User: What surface of this Mycobacteriaceae cupin does the 94-residue minibinder cover?

Target: MTFFDIGQRGVDGVTKIEAANAYGQMADGRHGTFLRFTPGFVSPLHSHSADYAAVVIKGTMANYKPGETPIPLGPGGFWYQKGKQAHTTACVSETEGLIFLIQGVGFDAQIPPVTD

Starting binder: QPEDYYKKRRENFEGMSDEQFEKLDKFFSKLAKDYKSSTDKTEFFKAFIKEFFKFVKNYPDFAKFFGVDPDDFDDFDFDDFDDFDFDFDDFGPF

Modelled complex:
């Protein structure tokens, strides 16, 4: 299993997300995918076409809507993100963030967000 | 802290009972303990995937909530895990 750059950059233009498929295909259908985040990664405000669930394995992550106070989640913390909902994902630790993402359809990101 | 945090995490898991959410929370909390205490991270992640599919096989409602098919485990290639170093650390002993 090899991590690859998914082409997304943090708001600083330098930090990034890399992916490694554990099962299925990240771009198509049901999949489980490890995502690793550069320390300090803060996404642009974005959305996805479909829901996903995520669990933190390493580091500390936050996933939050506009106006919401970010809640840091360490290893074992998890969240559910609804599709077509604007949000920010951040790696708030000084070390690499690693999550396991679980999704019933292929992964995408929409910048700027596409909301219902 | 716990009630607001719990409500936020729970609000987005449509249709999950309090009992189901507690089982999920216990499973991932154990994962965090096992990760923290592990000495071979590659073997940890191989075990994690096995335990994840065992969990969804034992609790089919979670497979439904996550859009997971337990039979997808048959497509998993554990040899790719042997080729990948999950123990790497870019920061070293800082």
């Amino acid at each position: 299993m090899t991590f690859f750059d998914i082409g997304q950059r943090g708001v600083d233009g330098v930090t990034k997300i890399e992916a490694a498929n554990a099962y299925g295909q990240m771009a198509d259908g049901r999949h489980g995918t490890f995502l690793r985040f550069t320390p300090g990664f803060v996404s642009p405000l974005h959305s996805h076409s479909a829901d996903y669930a995520a669990v933190v394995i390493k580091g500390t992550m936050a996933n939050y809507k506009p106006g919401e106070t970010p809640i840091p989640l360490g290893p074992g913390g998890f969240w559910y993100q609804k599709g077509k909902q604007a949000h920010t994902t951040a790696c708030v630790s000084e070390t690499e963030g690693l999550i396991f993402l679980i999704q019933g359809v292929g992964f995408d990101a929409q910048i700027p967000p596409v909301t219902d | 802290q716990p009630e607001d945090y719990y409500k936020k995490r729970r609000e987005n898991f449509e249709g999950m009972s309090d009992e189901q959410f507690e089982k999920l929370d216990k499973f991932f909390s154990k994962l965090a303990k096992d990760y923290k205490s592990s000495t071979d991270k590659t073997e940890f992640f191989k075990a994690f995937i096995k335990e994840f599919f065992k969990f969804v096989k034992n609790y089919p409602d979670f497979a439904k909530f996550f859009g997971v098919d337990p039979d997808d485990f048959d497509d998993f290639d554990f040899d790719d895990f042997d080729d990948f170093d999950f123990d790497f650390d870019d920061f070293g002993p800082f």

Reply: It covers a largely hydrophobic face made of beta strands. The binder's helices lie across target residues including Tyr23, Phe34, Ile57, Phe78, Tyr80, Phe100 and Ile102, while its tail, rich in aspartate and phenylalanine, reaches the target's N-terminus. All structures and outcomes here come from a prediction model, and real binding may differ.

User: Binder Asp72 forms a salt bridge with target Arg30, and binder Phe76 rests on target Ala22 and Tyr23. What do D72I and F76V do together?

Reply: Predicted affinity stays about the same, so the starting design remains the running best. Ile72 lies against target Tyr23 and Arg30, Val76 only grazes the old partners, and binder Asp69 also loses its bridge to Arg30. These salt bridges seem dispensable, unless the new nonpolar contact compensates.

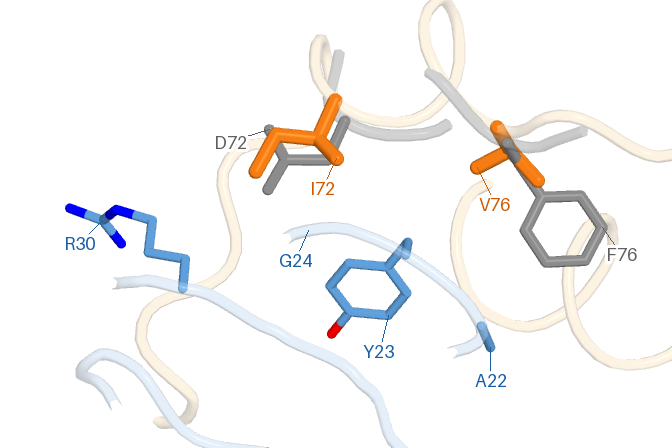
D72I and F76V near target Ala22, Tyr23 and Arg30, with old side chains gray, new ones orange and target residues blue. In every panel, a dashed line is a polar contact in that particular model; only those that persist from model to model count as bonds in the text.

User: Lys8, in the binder's first helix, touches target Ile71. How does K8W fare?

Reply: There is no real change in predicted affinity, and the mutation is dropped. Trp8 hydrogen-bonds to target Glu68 and contacts Ile71, Leu73 and Trp79, but the binder shifts and loses contacts elsewhere, which may cancel the gain.

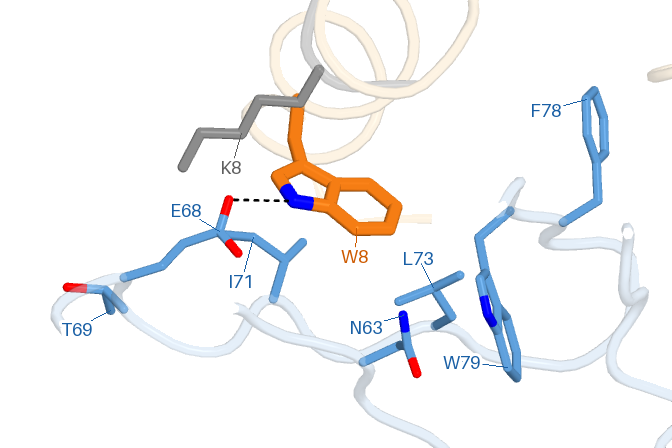
K8W with target Glu68, Ile71, Leu73 and Trp79.

User: What about F91M? The binder's Phe91 sits in the tail with no lasting target contact.

Reply: Predicted affinity holds level. Met91 finds no steady partner either, so the swap probably has little to act on, and it is not kept.

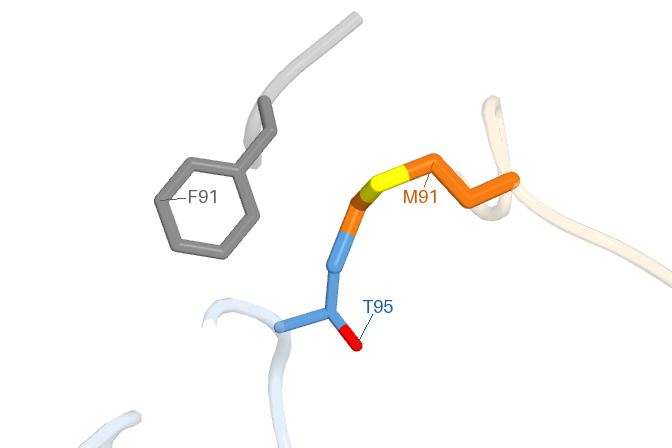
F91M near target Thr95, with the old binder overlaid on the new pose.

User: Binder Phe21 leans on target Phe78, and binder Phe66 on target Ala53 and Ile102. What happens with F21A and F66Y?

Reply: Predicted affinity decreases sharply, and the mutant is rejected. Its placement on the target is too uncertain to read contacts from. Removing one ring or adding a hydroxyl to the other could disturb hydrophobic packing, but this pair cannot separate the two.

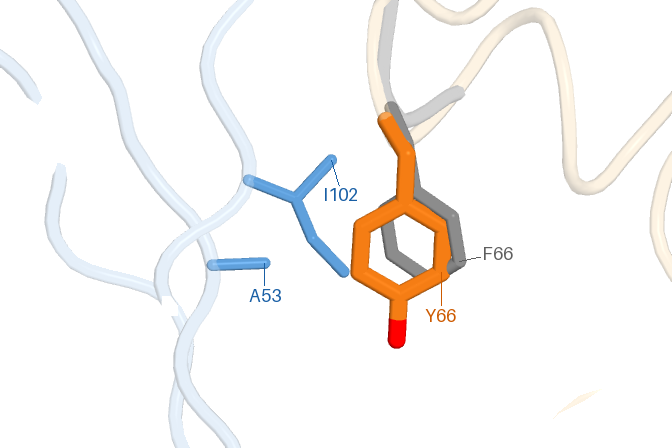
F66Y with target Ala53 and Ile102.

User: Phe52, in the binder's third helix, sits against target Tyr23, Phe100 and Ile102. Binder Gly67 brushes target Arg30, Gln103 and Gly104. How about F52T with G67D?

Reply: The pair decreases predicted affinity and is discarded. Thr52 hardly reaches target Ile102, while Asp67 meets Gly104. A small polar residue probably covers this hydrophobic patch poorly, though the aspartate may share the blame.

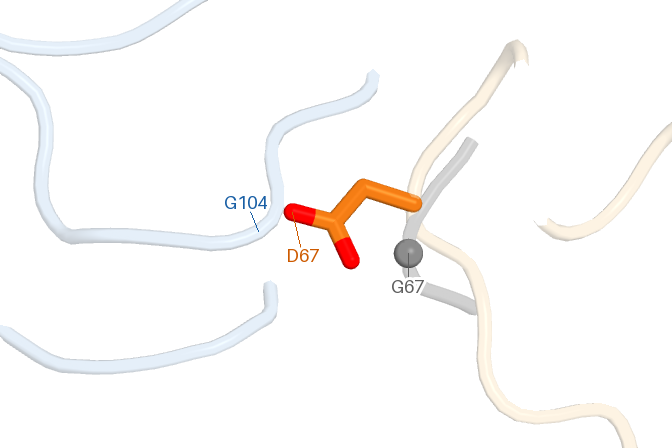
G67D beside target Gly104.

User: And F52V, at that same three-residue patch, with F91E at the unengaged tail position?

Reply: This mutant roughly matches the start in predicted affinity, so nothing carries forward. Val52 lightly touches target Phe100 and Ile102, and Glu91 has no stable contact. Valine is about threonine's size, which hints that nonpolar character matters more here than bulk, although the accompanying mutations differ.

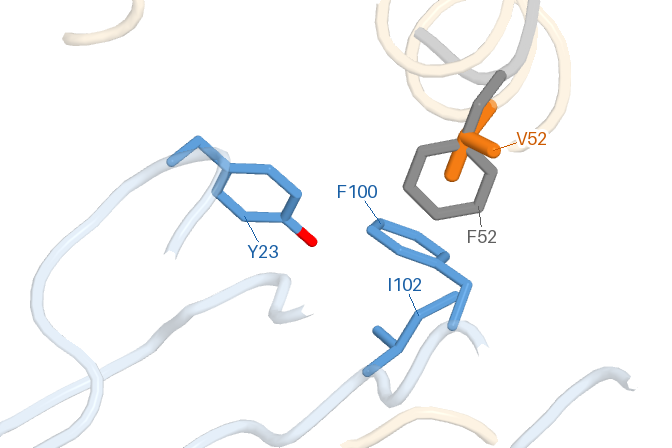
F52V with target Tyr23, Phe100 and Ile102.

User: Phe44, also in the binder's third helix, just grazes target Ile57. What does F44W do?

Reply: Predicted affinity increases, making this the running best. Trp44 settles against target Ile57 and Pro75, and the binder's second helix gains contacts with Pro75 and Gly76, though some with Phe78 and Trp79 go. The larger indole likely reaches nonpolar surface that phenylalanine could not.

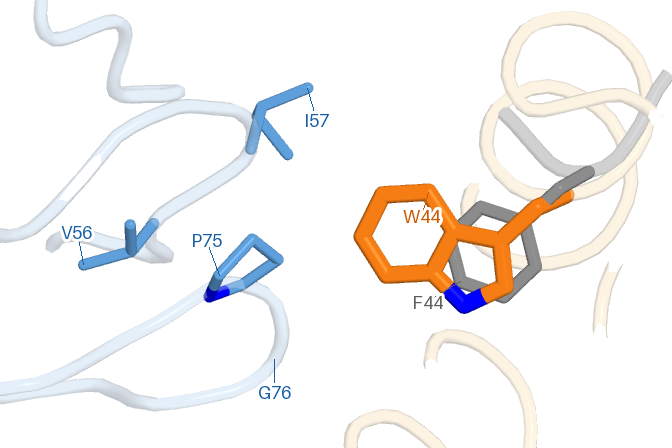
F44W near target Ile57, Pro75 and Gly76, with the old binder superimposed on the new pose.

User: Its binder neighbor, Phe45, contacts target Phe34 and Ile57. What follows from F45Y?

Reply: The mutation increases predicted affinity and joins Trp44 in the running best. Tyr45 keeps target Phe34 and trades Ile57 for Met1. The binder shifts, regaining contacts with target Phe78 and Trp79. The hydroxyl has no evident hydrogen-bond partner, so the benefit may come from this reseating.

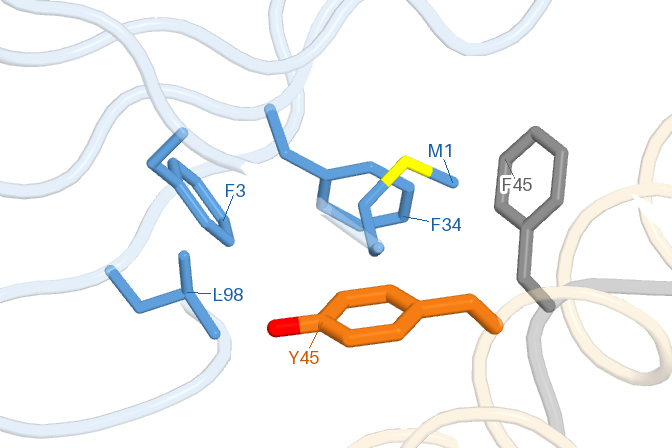
F45Y among target Met1, Phe3, Phe34 and Leu98, with the old binder laid over the new pose.

User: Asp90, in the binder's tail, has no regular target partner. Does D90H matter?

Reply: Predicted affinity is essentially unchanged, and Asp90 stays. His90 is equally unattached despite a shift in pose, suggesting that this charge contributes little.

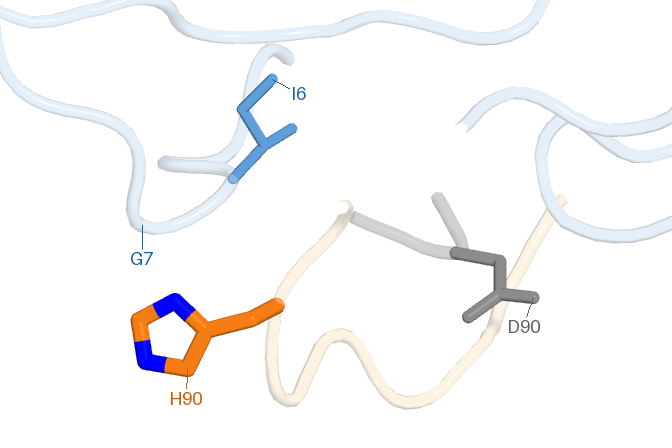
D90H near target Ile6 and Gly7, with the old binder aligned to the new pose.

User: Binder Arg9 lies along target Leu73 and Phe78. How does R9T compare?

Reply: It leaves predicted affinity about where it was and is not adopted. Thr9 still touches target Phe78, and the shifted binder picks up contacts with Gly74 and Arg30. Arginine's length and charge appear optional here.

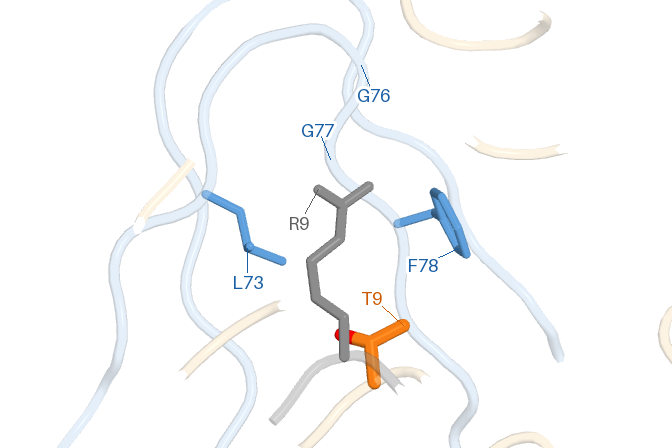
R9T with target Leu73, Gly76, Gly77 and Phe78.

User: Binder Asn12 skims target Lys65 and Tyr80, while binder Phe52 still covers target Tyr23, Phe100 and Ile102. What about N12Q with F52S?

Reply: Predicted affinity decreases, so neither is kept. Gln12 hydrogen-bonds to the backbone of target Tyr80, but Ser52 loses hold of the patch. Serine and threonine both accompany losses while valine does not, consistent with a nonpolar preference at binder position 52, though none appears alone.

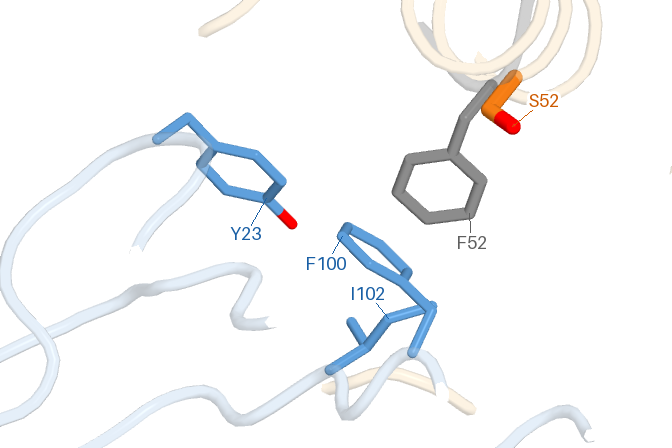
F52S with target Tyr23, Phe100 and Ile102.

User: What does F66Y do by itself? Phe66, in the binder's fourth helix, rests on target Ala53 and Ile102.

Reply: It brings a large decrease in predicted affinity and is rejected. Tyr66 keeps target Ala53 but leaves Ile102 for Tyr80. The site probably cannot accommodate a hydroxyl, which is costly to bury without a partner. This could also account for the earlier loss alongside F21A.

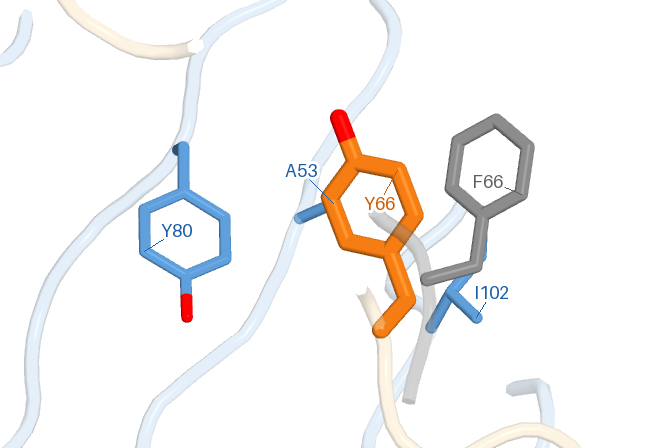
F66Y with target Ala53, Tyr80 and Ile102.

User: And F66L at that site, with F88P? Binder Phe88 currently has no consistent target contact.

Reply: Predicted affinity hardly moves, and the running best stands. Leu66 retains target Ile102, while Pro88 touches target Ile6. Leucine's apparent acceptability suggests that binder position 66 needs a nonpolar side chain, not necessarily a ring.

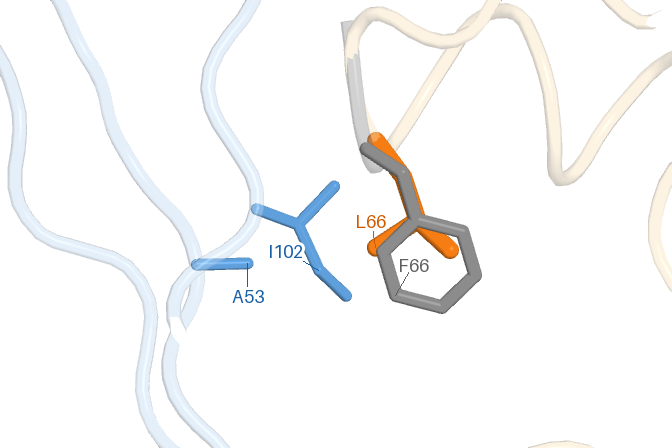
F66L with target Ala53 and Ile102.

User: Binder Phe13, in a loop, contacts target Phe78, Trp79 and Tyr80. Binder Phe65 only brushes target Ala53 and Tyr80. How do F13W and F65Q fare?

Reply: Together they increase predicted affinity, and both enter the running best. Trp13 spans target Ala53, Phe78 and Tyr80, while Gln65 contacts Tyr80 and makes a hydrogen bond with it involving backbone. As the pose shifts, binder Lys8 gains a hydrogen bond to the backbone of target Asn63. Broader aromatic coverage and new polar contacts may both help, but neither mutation can claim the credit alone.

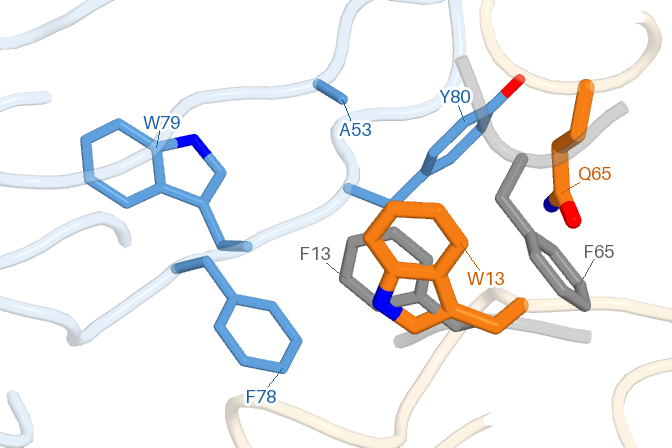
F13W and F65Q with target Ala53, Phe78, Trp79 and Tyr80.

User: Besides that bond, binder Lys8 now has a salt bridge to target Glu68 and lies on Ile71 and Leu73. Binder Phe53 touches target Tyr23. What about K8I with F53T?

Reply: Predicted affinity decreases steeply, and both are dropped. Ile8 scarcely reaches target Ile71, and Thr53 loses Tyr23. Either loss could matter. K8W was tolerated, but Lys8 lacked these polar contacts then, and tryptophan supplied its own hydrogen bond.

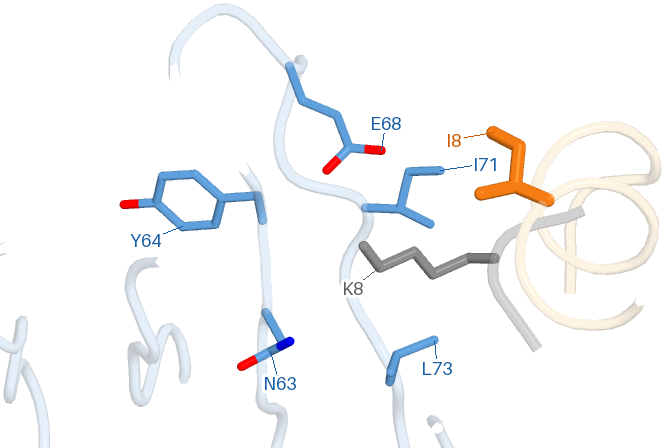
K8I with target Asn63, Glu68, Ile71 and Leu73.

User: Phe28, in the binder's second helix, sits on target Val55 and Phe78. What is the effect of F28D?

Reply: A large decrease in predicted affinity rules it out. The binder takes a different pose, with Asp28 against target Tyr23 and salt-bridged to Arg30. The original hydrophobic site likely cannot accept a buried charge, and the new bridge does not make up for leaving it.

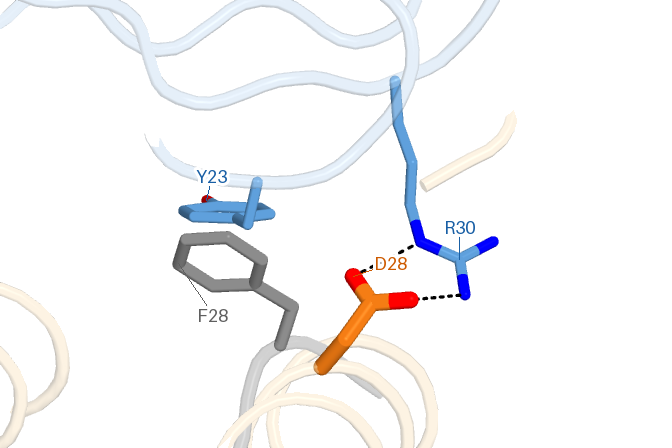
F28D with target Tyr23 and Arg30, the old binder overlaid on the new pose.

User: Binder Phe48 contacts target Phe34 and Phe100, and binder Gln65 has its contact and hydrogen bond with target Tyr80. What do F48A and the reversion Q65F do?

Reply: Predicted affinity increases, and this mutant becomes the running best. Ala48 has no steady target contact and Phe65 only skims target Tyr80, so local contacts do not explain the gain. The binder shifts, bringing its Trp13 onto target Trp79, Leu31 onto Ile57 and Tyr45 onto Phe3. Less bulk might let the helices settle, but the two effects are not separated.

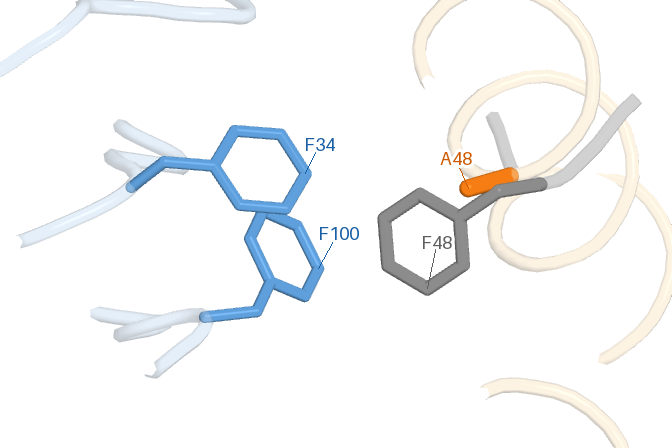
F48A with target Phe34 and Phe100.

User: Binder Lys8 still engages target Asn63, Glu68, Ile71 and Leu73. Binder Asn12 now hydrogen-bonds to the backbone of target Tyr80 and touches Tyr80 and Lys82. How about K8L with N12Q?

Reply: The result is a steep decrease in predicted affinity, and the pair is discarded. Leu8 has no lasting contact, while Gln12 keeps only the hydrogen bond. As with K8I, losing lysine's polar contacts is a plausible cause, though glutamine may contribute.

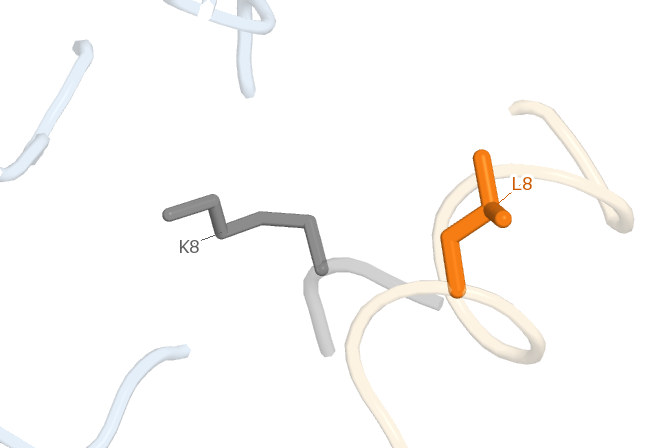
K8L, with the old binder laid over the new pose and no target residue close enough to draw.

User: Which design is best overall?

Reply: The one carrying F13W, F44W, F45Y and F48A, with position 65 back to phenylalanine. Its predicted affinity is far above the start's, and its interface is modelled confidently.

Final binder: QPEDYYKKRRENWEGMSDEQFEKLDKFFSKLAKDYKSSTDKTEWYKAAIKEFFKFVKNYPDFAKFFGVDPDDFDDFDFDDFDDFDFDFDDFGPF

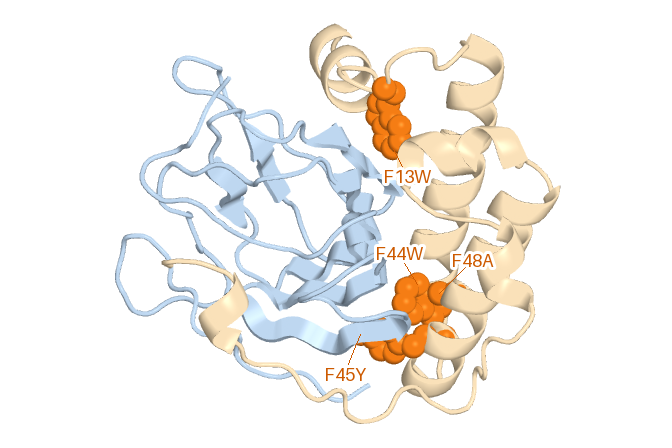
The final complex, with the target pale blue, the binder pale orange and side chains that differ from the start as orange spheres.

User: What does this target want from a binder?

Reply: The predictions favor nonpolar coverage of its strands. That means binder Phe28 on target Val55 and Phe78, Trp44 on Phe34 and Ile57, and Tyr45 on Met1, Phe3 and Phe34. Binder positions 52 and 66, around target Ile102, suit phenylalanine and seem to tolerate valine and leucine respectively. Trp13 over target Phe78 to Tyr80 and a small residue at binder position 48 also belong to the best design, though each arrives with another mutation.

At the rim, the predictions favor keeping binder Lys8 against target Asn63 and Glu68, and probably Asn12 against Tyr80. The tail appears tolerant where mutated, although it makes more contacts in the final pose. They disfavor aspartate at binder position 28 and tyrosine at 66 and, less certainly, small polar residues at 52 or 53 and aliphatic replacements for Lys8.